# Mutating a nanobody against the strands and loops of a cytoplasmic protein

An aspartate stands out at this site, carrying its negative charge on a loop beside strands rich in valine and leucine. The target is a cytoplasmic protein, possibly a single domain of it, and the binder is a 125-residue nanobody. All structures and binding effects described here are computed, and none is measured.

Target: MDLDPVVTNPDAYRVIFENDRVRVLEYRDQPGHRTQPHQHPDSVMYTLSSFRRKLGVGGREVEVELQAGEARWLDAQEHYGENIGDSPTHTIFVELKEPAPGAAPGAAPAGGQPLGPSA

Starting nanobody: QVQLVESGGGLVQTGGSLRLSCAASGRTSSLSGSGWFRQAPGKEREFVSSISRSGRGTFYANSVKGRFTISRDNAKNTVYLQMNSLKAEDTAVYYCAAAIFFIGGEMPPSEYDYWGQGTQVTVSS

Predicted starting complex, target first:
């Protein structure tokens, strides 16, 4: 299943820069918009607007409120999102193409992957 | 189920240091982040610090920036809070929390799924 944001949510995500190290996505939506599930690699999210969103995965949902001008590190994750505020969401995602420092190349799923804090 | 157990609290003089540990056990593979909160008598529980599962996303309350450092050792399923330059206002019960869905930064207590029992930190002058 291809969970690339640009494939799953082409109306909301577009590529604004890309090279062999990073891909930069711009995300825009309106109040009430709900995405299809998608996956980001490790990334830095930078907010260009203030917004409230519901984010979910596997039947679990959280509400978040962020202000414009915030930078956040996001571990690689799958989620869907919904704009539950009264203003548009506008964000930039800088997606990293390199593995995390110290990560084993090809470790998951082919080689017995380390998952989270438990073994 | 996930169980969290804090340790490392105690009595320390102003200017001193303590390191808190939060050991996780059970089905920890579902966790994507952890946090530290604290609660002094008669006050609301307040955010102290958070860390993503990878350890690369860290965030601190303004009152502790530069003095506290959050870290984790995933091989040991343990999150740490190194507290330096302690002040009397740092006196509180410190709680470890873990979330199944963690987006980074400061998340309110209601978004954390599991909590430890708390460990007392007392800073005396």
């Amino acid at each position: 299943m291809d969970l690339d944001p640009v494939v799953t949510n082409p109306d909301a995500y577009r590529v604004i820069f890309e090279n062999d190290r990073v891909r930069v996505l711009e995300y825009r939506d309106q109040p009430g918009h709900r995405t299809q599930p998608h996956q980001h690699p490790d990334s830095v999210m930078y907010t260009l607007s203030s917004f409230r969103r519901k984010l979910g995965v596997g039947g679990r949902e959280v509400e978040v409120e962020l202000q414009a001008g915030e930078a956040r590190w996001l571990d690689a994750q799958e989620h869907y999102g919904e704009n539950i505020g009264d203003s548009p969401t506008h964000t930039i995602f800088v997606e990293l193409k390199e593995p995390a420092p110290g990560a084993a190349p090809g470790a998951a799923p082919a080689g017995g992957q380390p998952l989270g804090p438990s073994a | 189920q996930v169980q969290l157990v804090e340790s490392g609290g105690g009595l320390v003089q102003t200017g001193g240091s303590l390191r808190l540990s939060c050991a996780a056990s059970g089905r920890t593979s579902s966790l994507s982040g952890s946090g530290w909160f604290r609660q002094a008598p008669g006050k609301e529980r307040e955010f102290v610090s958070s860390i993503s599962r990878s350890g690369r996303g860290t965030f601190y309350a303004n009152s502790v920036k530069g003095r506290f450092t959050i870290s984790r050792d995933n091989a040991k399923n343990t999150v740490y809070l190194q507290m330096n330059s302690l002040k009397a206002e740092d006196t509180a019960v410190y709680y470890c929390a873990a979330a199944i869905f963690f987006i980074g930064g400061e998340m309110p207590p209601s978004e954390y799924d599991y909590w430890g029992q708390g460990t007392q930190v007392t800073v005396s002058s």

Numbering is sequential along each chain and follows no antibody scheme. In the starting model, the nanobody's CDR2 residues S52, R53 and S54 hydrogen-bond to that aspartate, target D75. Binder R56 forms a salt bridge with target D42 and rests against target W73 and A100. In CDR3, F101 covers target L55, V57, V62 and H79, I103 meets target V64, and D113 pairs with target R60. Every mutation is in the binder, and each variant is built from and compared with the incumbent, the best design so far.

## 1. G104→R

G104→R in CDR3 is predicted to destabilize the complex. The glycine only grazes target R72, and the variant yields no reliable model of the bound state. There may be little room for a side chain here, particularly a positive one beside a target arginine.

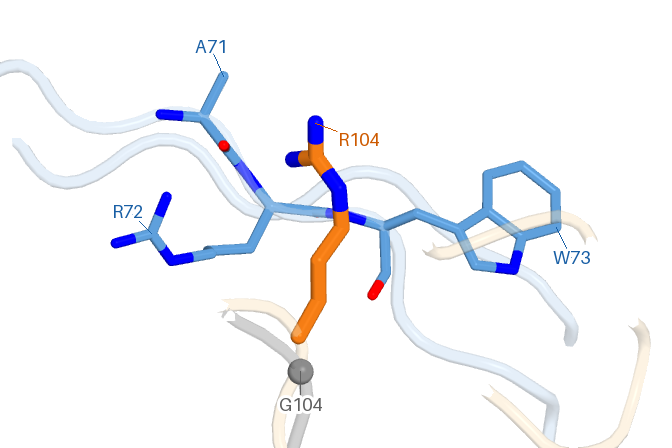
G104→R is overlaid on the incumbent's pose near target A71, R72 and W73, with the old side chain gray, the new one orange and target residues blue. The close-ups each come from a single predicted structure, whose polar contacts are dashed; the text goes by what most predictions agree on, which may be fewer bonds.

## 2. T28→L, R53→N and S54→K

Combining T28→L in CDR1 with R53→N and S54→K in CDR2 is disfavored by the calculation. T28 has no lasting contact, whereas R53 binds target D75 through its backbone and S54 through both backbone and hydroxyl. The variant's placement is uncertain. Losing that hydroxyl is a plausible cause, though no mutation is isolated.

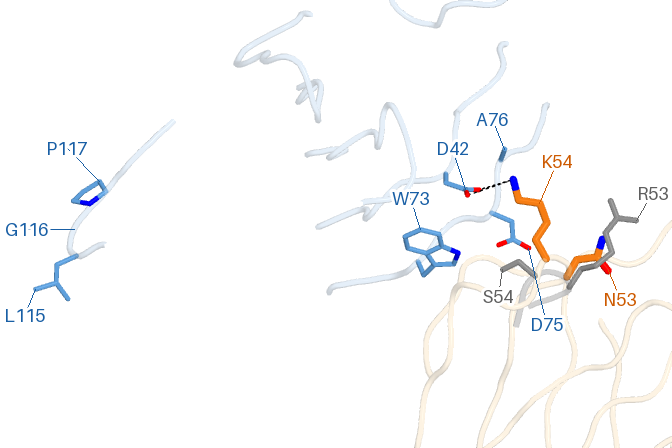
S54→K and R53→N are shown with target residues including D42, W73 and D75.

## 3. I103→T

With I103→T in CDR3, the nanobody is predicted to bind worse. The isoleucine lies against target V64, and the threonine variant has no dependable pose. Threonine keeps the branched shape but is smaller and polar, which probably suits this hydrophobic surface poorly.

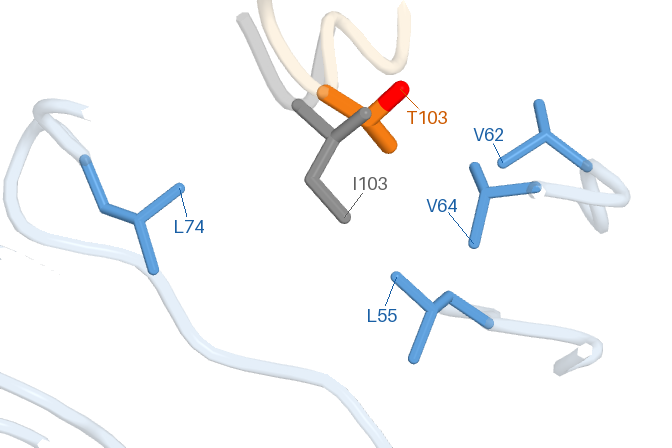
I103→T is superimposed on the incumbent's pose beside target L55, V62, V64 and L74.

## 4. S52→R, R53→S and S54→I

The CDR2 mutations S52→R, R53→S and S54→I are together predicted to diminish binding. All the original residues hydrogen-bond to target D75, and the variant cannot be placed with confidence. Arginine could in principle pair with an aspartate, but exchanging both serines for bulky residues may spoil a close fit.

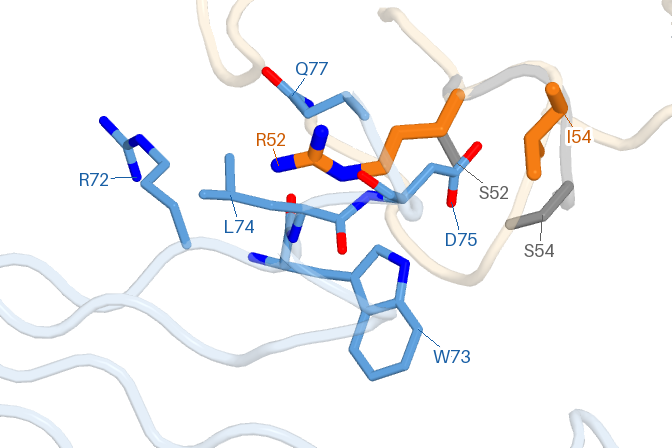
S52→R and S54→I are laid onto the incumbent's pose near target W73, D75 and Q77.

## 5. R53→Y and G57→N

Pairing R53→Y with G57→N in CDR2 is predicted to destabilize the complex. R53 bonds to target D75 through its backbone, which tyrosine could also do, and G57 lightly brushes target W73. Asparagine might restrict a turn that glycine allows, but without a trustworthy model the two effects cannot be separated.

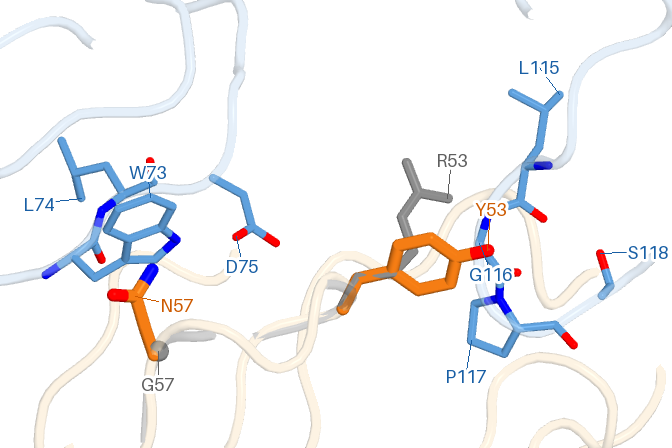
R53→Y and G57→N appear on the incumbent's pose with target W73, L74, D75 and L115 to S118.

## 6. S54→Q

The calculation disfavors S54→Q. Serine offers both its backbone and its short side chain to target D75, while the glutamine variant finds no well-defined pose. Glutamine also donates hydrogen bonds, so this single mutation suggests that the donor must sit close to the backbone.

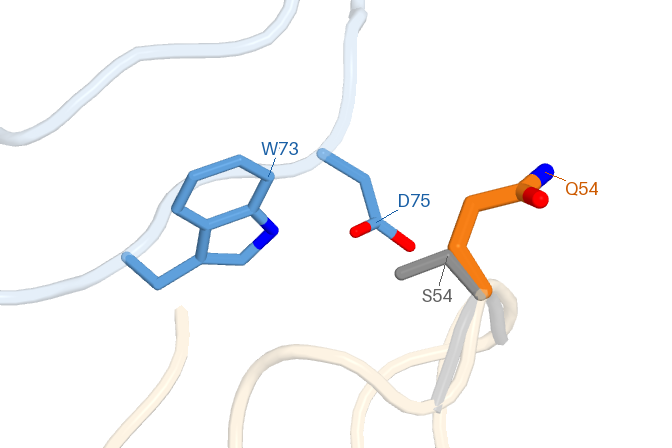
S54→Q is overlaid on the incumbent's pose beside target W73 and D75.

## 7. S29→L, L31→F and G104→Y

A variant carrying S29→L and L31→F in CDR1 and G104→Y in CDR3 is predicted to bind worse. In the incumbent, the S29 backbone bonds to target S118, L31 has no stable partner and G104 skims target R72. The new arrangement is unresolved. Crowding at position 104 would agree with variant 1, although the CDR1 mutations may contribute.

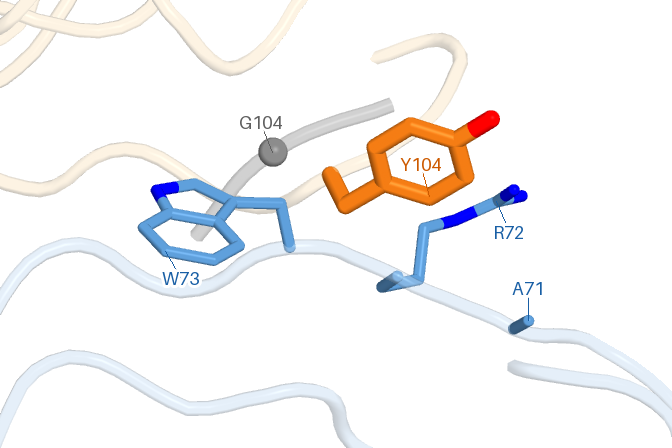
G104→Y is placed on the incumbent's pose near target A71, R72 and W73.

## 8. R53→W and I103→P

Together, R53→W and I103→P are predicted to diminish binding. The original residues contact target D75 and V64, respectively, and no convincing complex emerges for the variant. Proline shortens the hydrophobic reach and constrains the CDR3 backbone, either of which could matter, but the tryptophan may share responsibility.

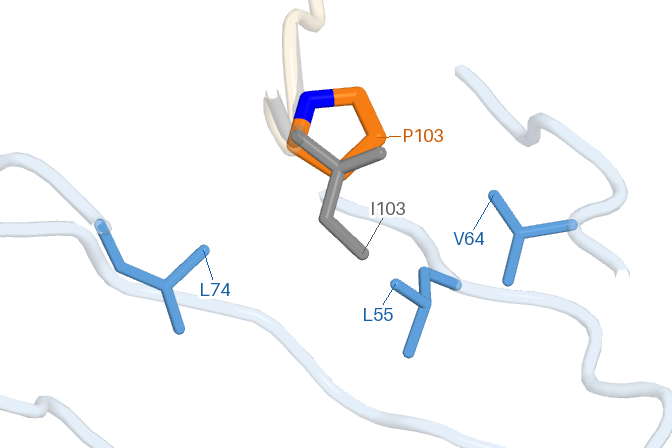
I103→P is superimposed on the incumbent's pose with target L55, V64 and L74.

## 9. S32→G, I103→V and D113→K

The combination of S32→G in CDR1 with I103→V and D113→K in CDR3 is disfavored by the calculation. S32 is only marginally in contact with target D75, and the variant's pose is doubtful. Valine offers target V64 less surface, while lysine puts a like charge in place of target R60's salt-bridge partner. Either could explain the result, and the starting design remains the incumbent.

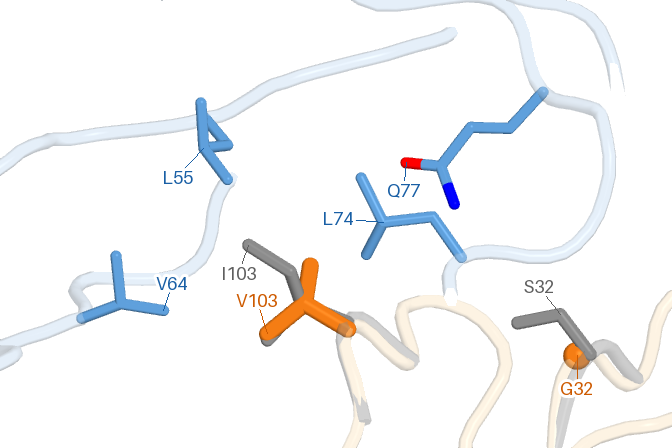
I103→V and S32→G are laid onto the incumbent's pose near target L55, V64, L74 and Q77.

## 10. R53→Y and E111→G

R53→Y in CDR2 with E111→G in CDR3 is predicted to stabilize the complex. The pose shifts, and Y53 retains only a glancing contact with target D75 in place of the backbone bond. E111 lay at the edge of target E63, whereas G111 just reaches target V62. Binder F101 gains packing against target G56, and binder I103 and P108 against target V62.

Removing a negative charge near E63 may let CDR3 settle onto the strands. R53→Y also occurs in the disfavored variant 5, which points toward position 111 without isolating it. Both mutations carry forward.

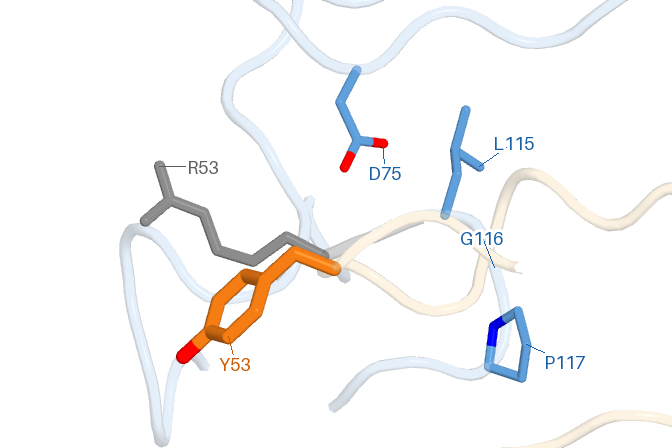
R53→Y is shown with target D75, L115, G116 and P117.

## 11. S32→R

S32→R in CDR1 is predicted to boost binding. The serine has no persistent contact in this incumbent, and the arginine only brushes target D75. The clearer changes are in CDR3, where the F102 backbone now bonds to target Q77 and the S110 and G111 backbones to target R60. Binder R56 loses packing with target P101, as does binder I103 with target V62. The benefit appears indirect, perhaps through reseating of CDR3. This variant becomes the incumbent.

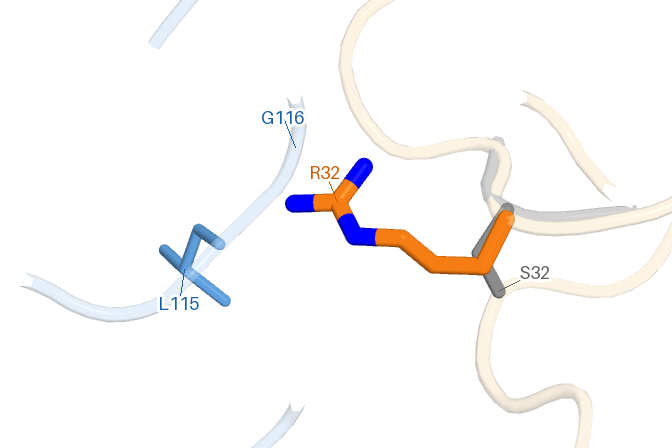
S32→R is shown near target L115 and G116.

## 12. S54→G, G57→S and Y112→F

With S54→G and G57→S in CDR2 and Y112→F in CDR3, the nanobody is predicted to bind far worse. G57 and Y112 only skirt target W73 and R60, respectively, while S54 is hydrogen-bonded to target D75. No credible pose results. The missing serine hydroxyl is the leading suspect, though the other mutations are not excluded.

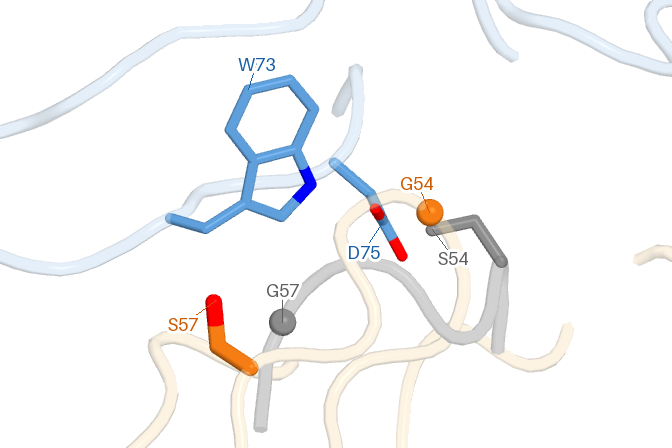
S54→G and G57→S are shown beside target W73 and D75.

## 13. Y53→F, S54→G and S110→D

Y53→F and S54→G in CDR2, joined by S110→D in CDR3, are predicted to destabilize the complex greatly. Y53, whose backbone bonds to target D75 in the current incumbent, gives way to a phenylalanine that hardly meets it. G54 keeps its backbone bond, and binder G55 gains one to D75, but the hydroxyl is gone. D110 loses the backbone bond to target R60 despite its complementary charge, and binder R56 no longer rests on target W73. The loss may be spread over both loops.

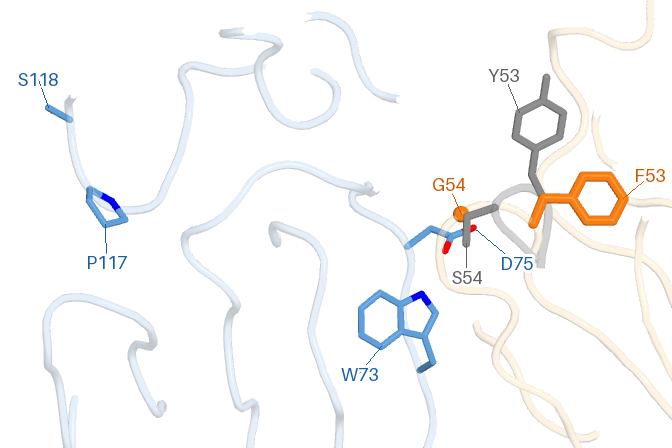
S54→G and Y53→F are shown with target W73, D75, P117 and S118.

## 14. F102→L

The calculation strongly disfavors F102→L in CDR3. The backbone bond to target Q77 survives, and binder M107 replaces P108 against target V62. These small changes do not explain so large an effect. The phenyl ring may support the shape of the loop itself.

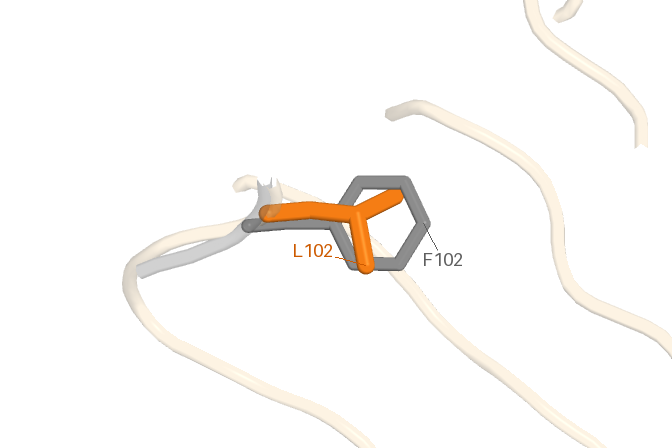
F102→L is shown with no target residue close enough to be drawn.

## 15. I103→L

I103→L is predicted to leave binding essentially unchanged. Isoleucine contacts target L55 and V64, whereas leucine contacts target L55 and L74, and binder M107 additionally reaches target V62. Unlike threonine, leucine preserves size and hydrophobicity, which may matter more here than branching. The incumbent keeps I103.

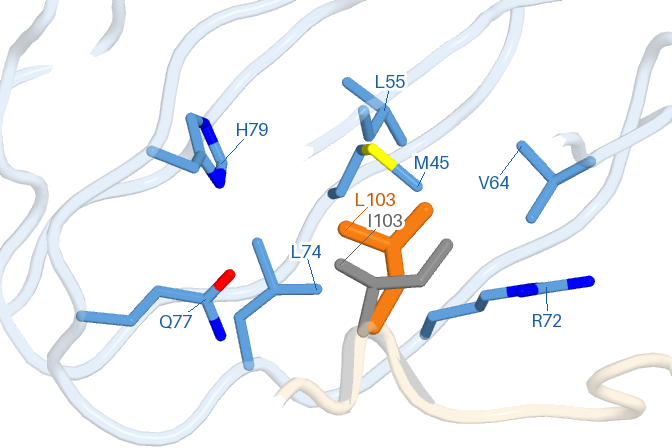
I103→L is shown among target residues including L55, V64, R72 and L74.

## 16. F102→Y

F102→Y is predicted to diminish binding. The backbone still bonds to target Q77, and binder F59 gains contact with target R72, so the contacts give no reason for the decline. Taken with the larger penalty for leucine, the result suggests a preference for an aromatic ring without a hydroxyl. F102 is retained.

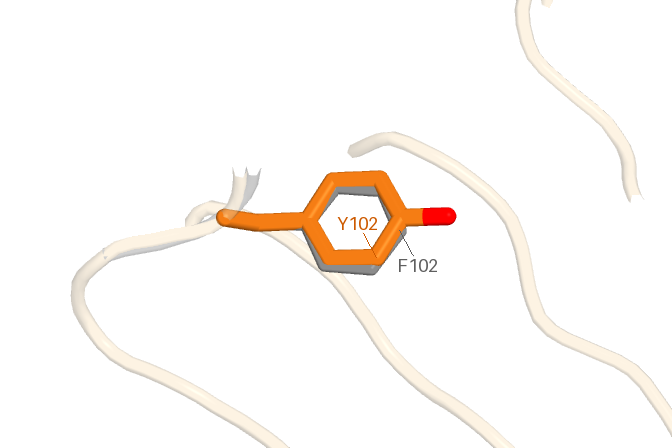
F102→Y is shown without target residues, as none lies near enough to draw.

## 17. S34→N, Y53→R and G111→A

The set of S34→N in CDR1, Y53→R in CDR2 and G111→A in CDR3 is favored by the calculation. Neither residue at position 34 holds a steady contact, and the restored R53 bonds to target D75 through its backbone, as Y53 did. A111 keeps the backbone bond to target R60 and adds packing against target V62, which binder P108 leaves. Binder R32 now lies along target V57 and hydrogen-bonds to the backbone of target E78.

The alanine methyl and the newly engaged arginine are plausible sources of the gain, but no single mutation can be credited. All three carry forward.

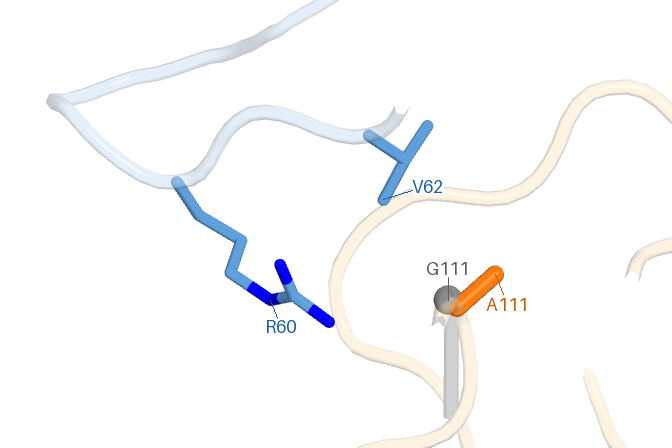
G111→A is shown beside target R60 and V62.

## The resulting design

Variant 17 is the best design overall. It is predicted to bind far better than the start, and its interface is modelled with confidence. The net mutations are S32→R, S34→N and E111→A.

Final nanobody: QVQLVESGGGLVQTGGSLRLSCAASGRTSSLRGNGWFRQAPGKEREFVSSISRSGRGTFYANSVKGRFTISRDNAKNTVYLQMNSLKAEDTAVYYCAAAIFFIGGEMPPSAYDYWGQGTQVTVSS

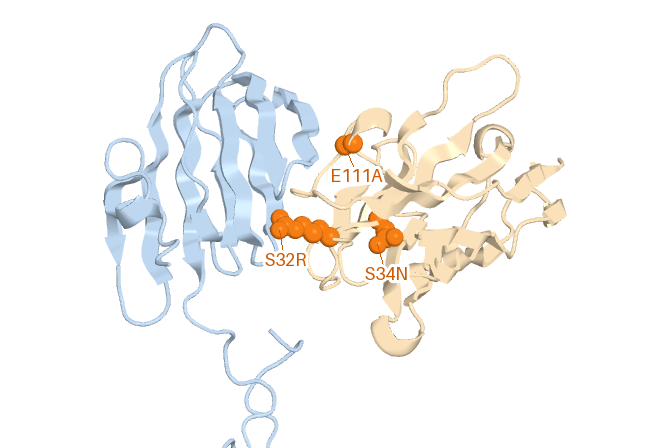
The whole final complex shows the target in pale blue and the binder in pale orange, with side chains that differ from the start as orange spheres.

## What the target wants from a binder

At target D75, the predictions favor short hydrogen-bond donors, supplied by binder S52 and S54. Every variant replacing S54 is disfavored. Position 53 contributes through its backbone, and both arginine and tyrosine occur in favored designs. Binder R56, never mutated, supplies a positive charge for target D42 and packs against target W73.

On the strands, the models favor hydrophobic cover: binder F101, also never mutated, over target L55, G56, V57, V62 and H79, followed by phenylalanine at 102 and isoleucine or leucine at 103. Glycine at 104 bonds to target R72 through its backbone. Arginine is favored over serine at binder position 32, where it ultimately reaches target V57 and E78.

Around target R60, the favored design combines packing from binder I100, a salt bridge from D113 and backbone bonds from S110 and A111, with a small, uncharged residue at 111 beside target V62.

The predictions argue against losing the hydroxyl at binder position 54, placing leucine or tyrosine at 102, making 103 smaller and polar, or adding bulk at 104. Evidence against reversing the charge at 113 comes only from a combined variant and is less certain.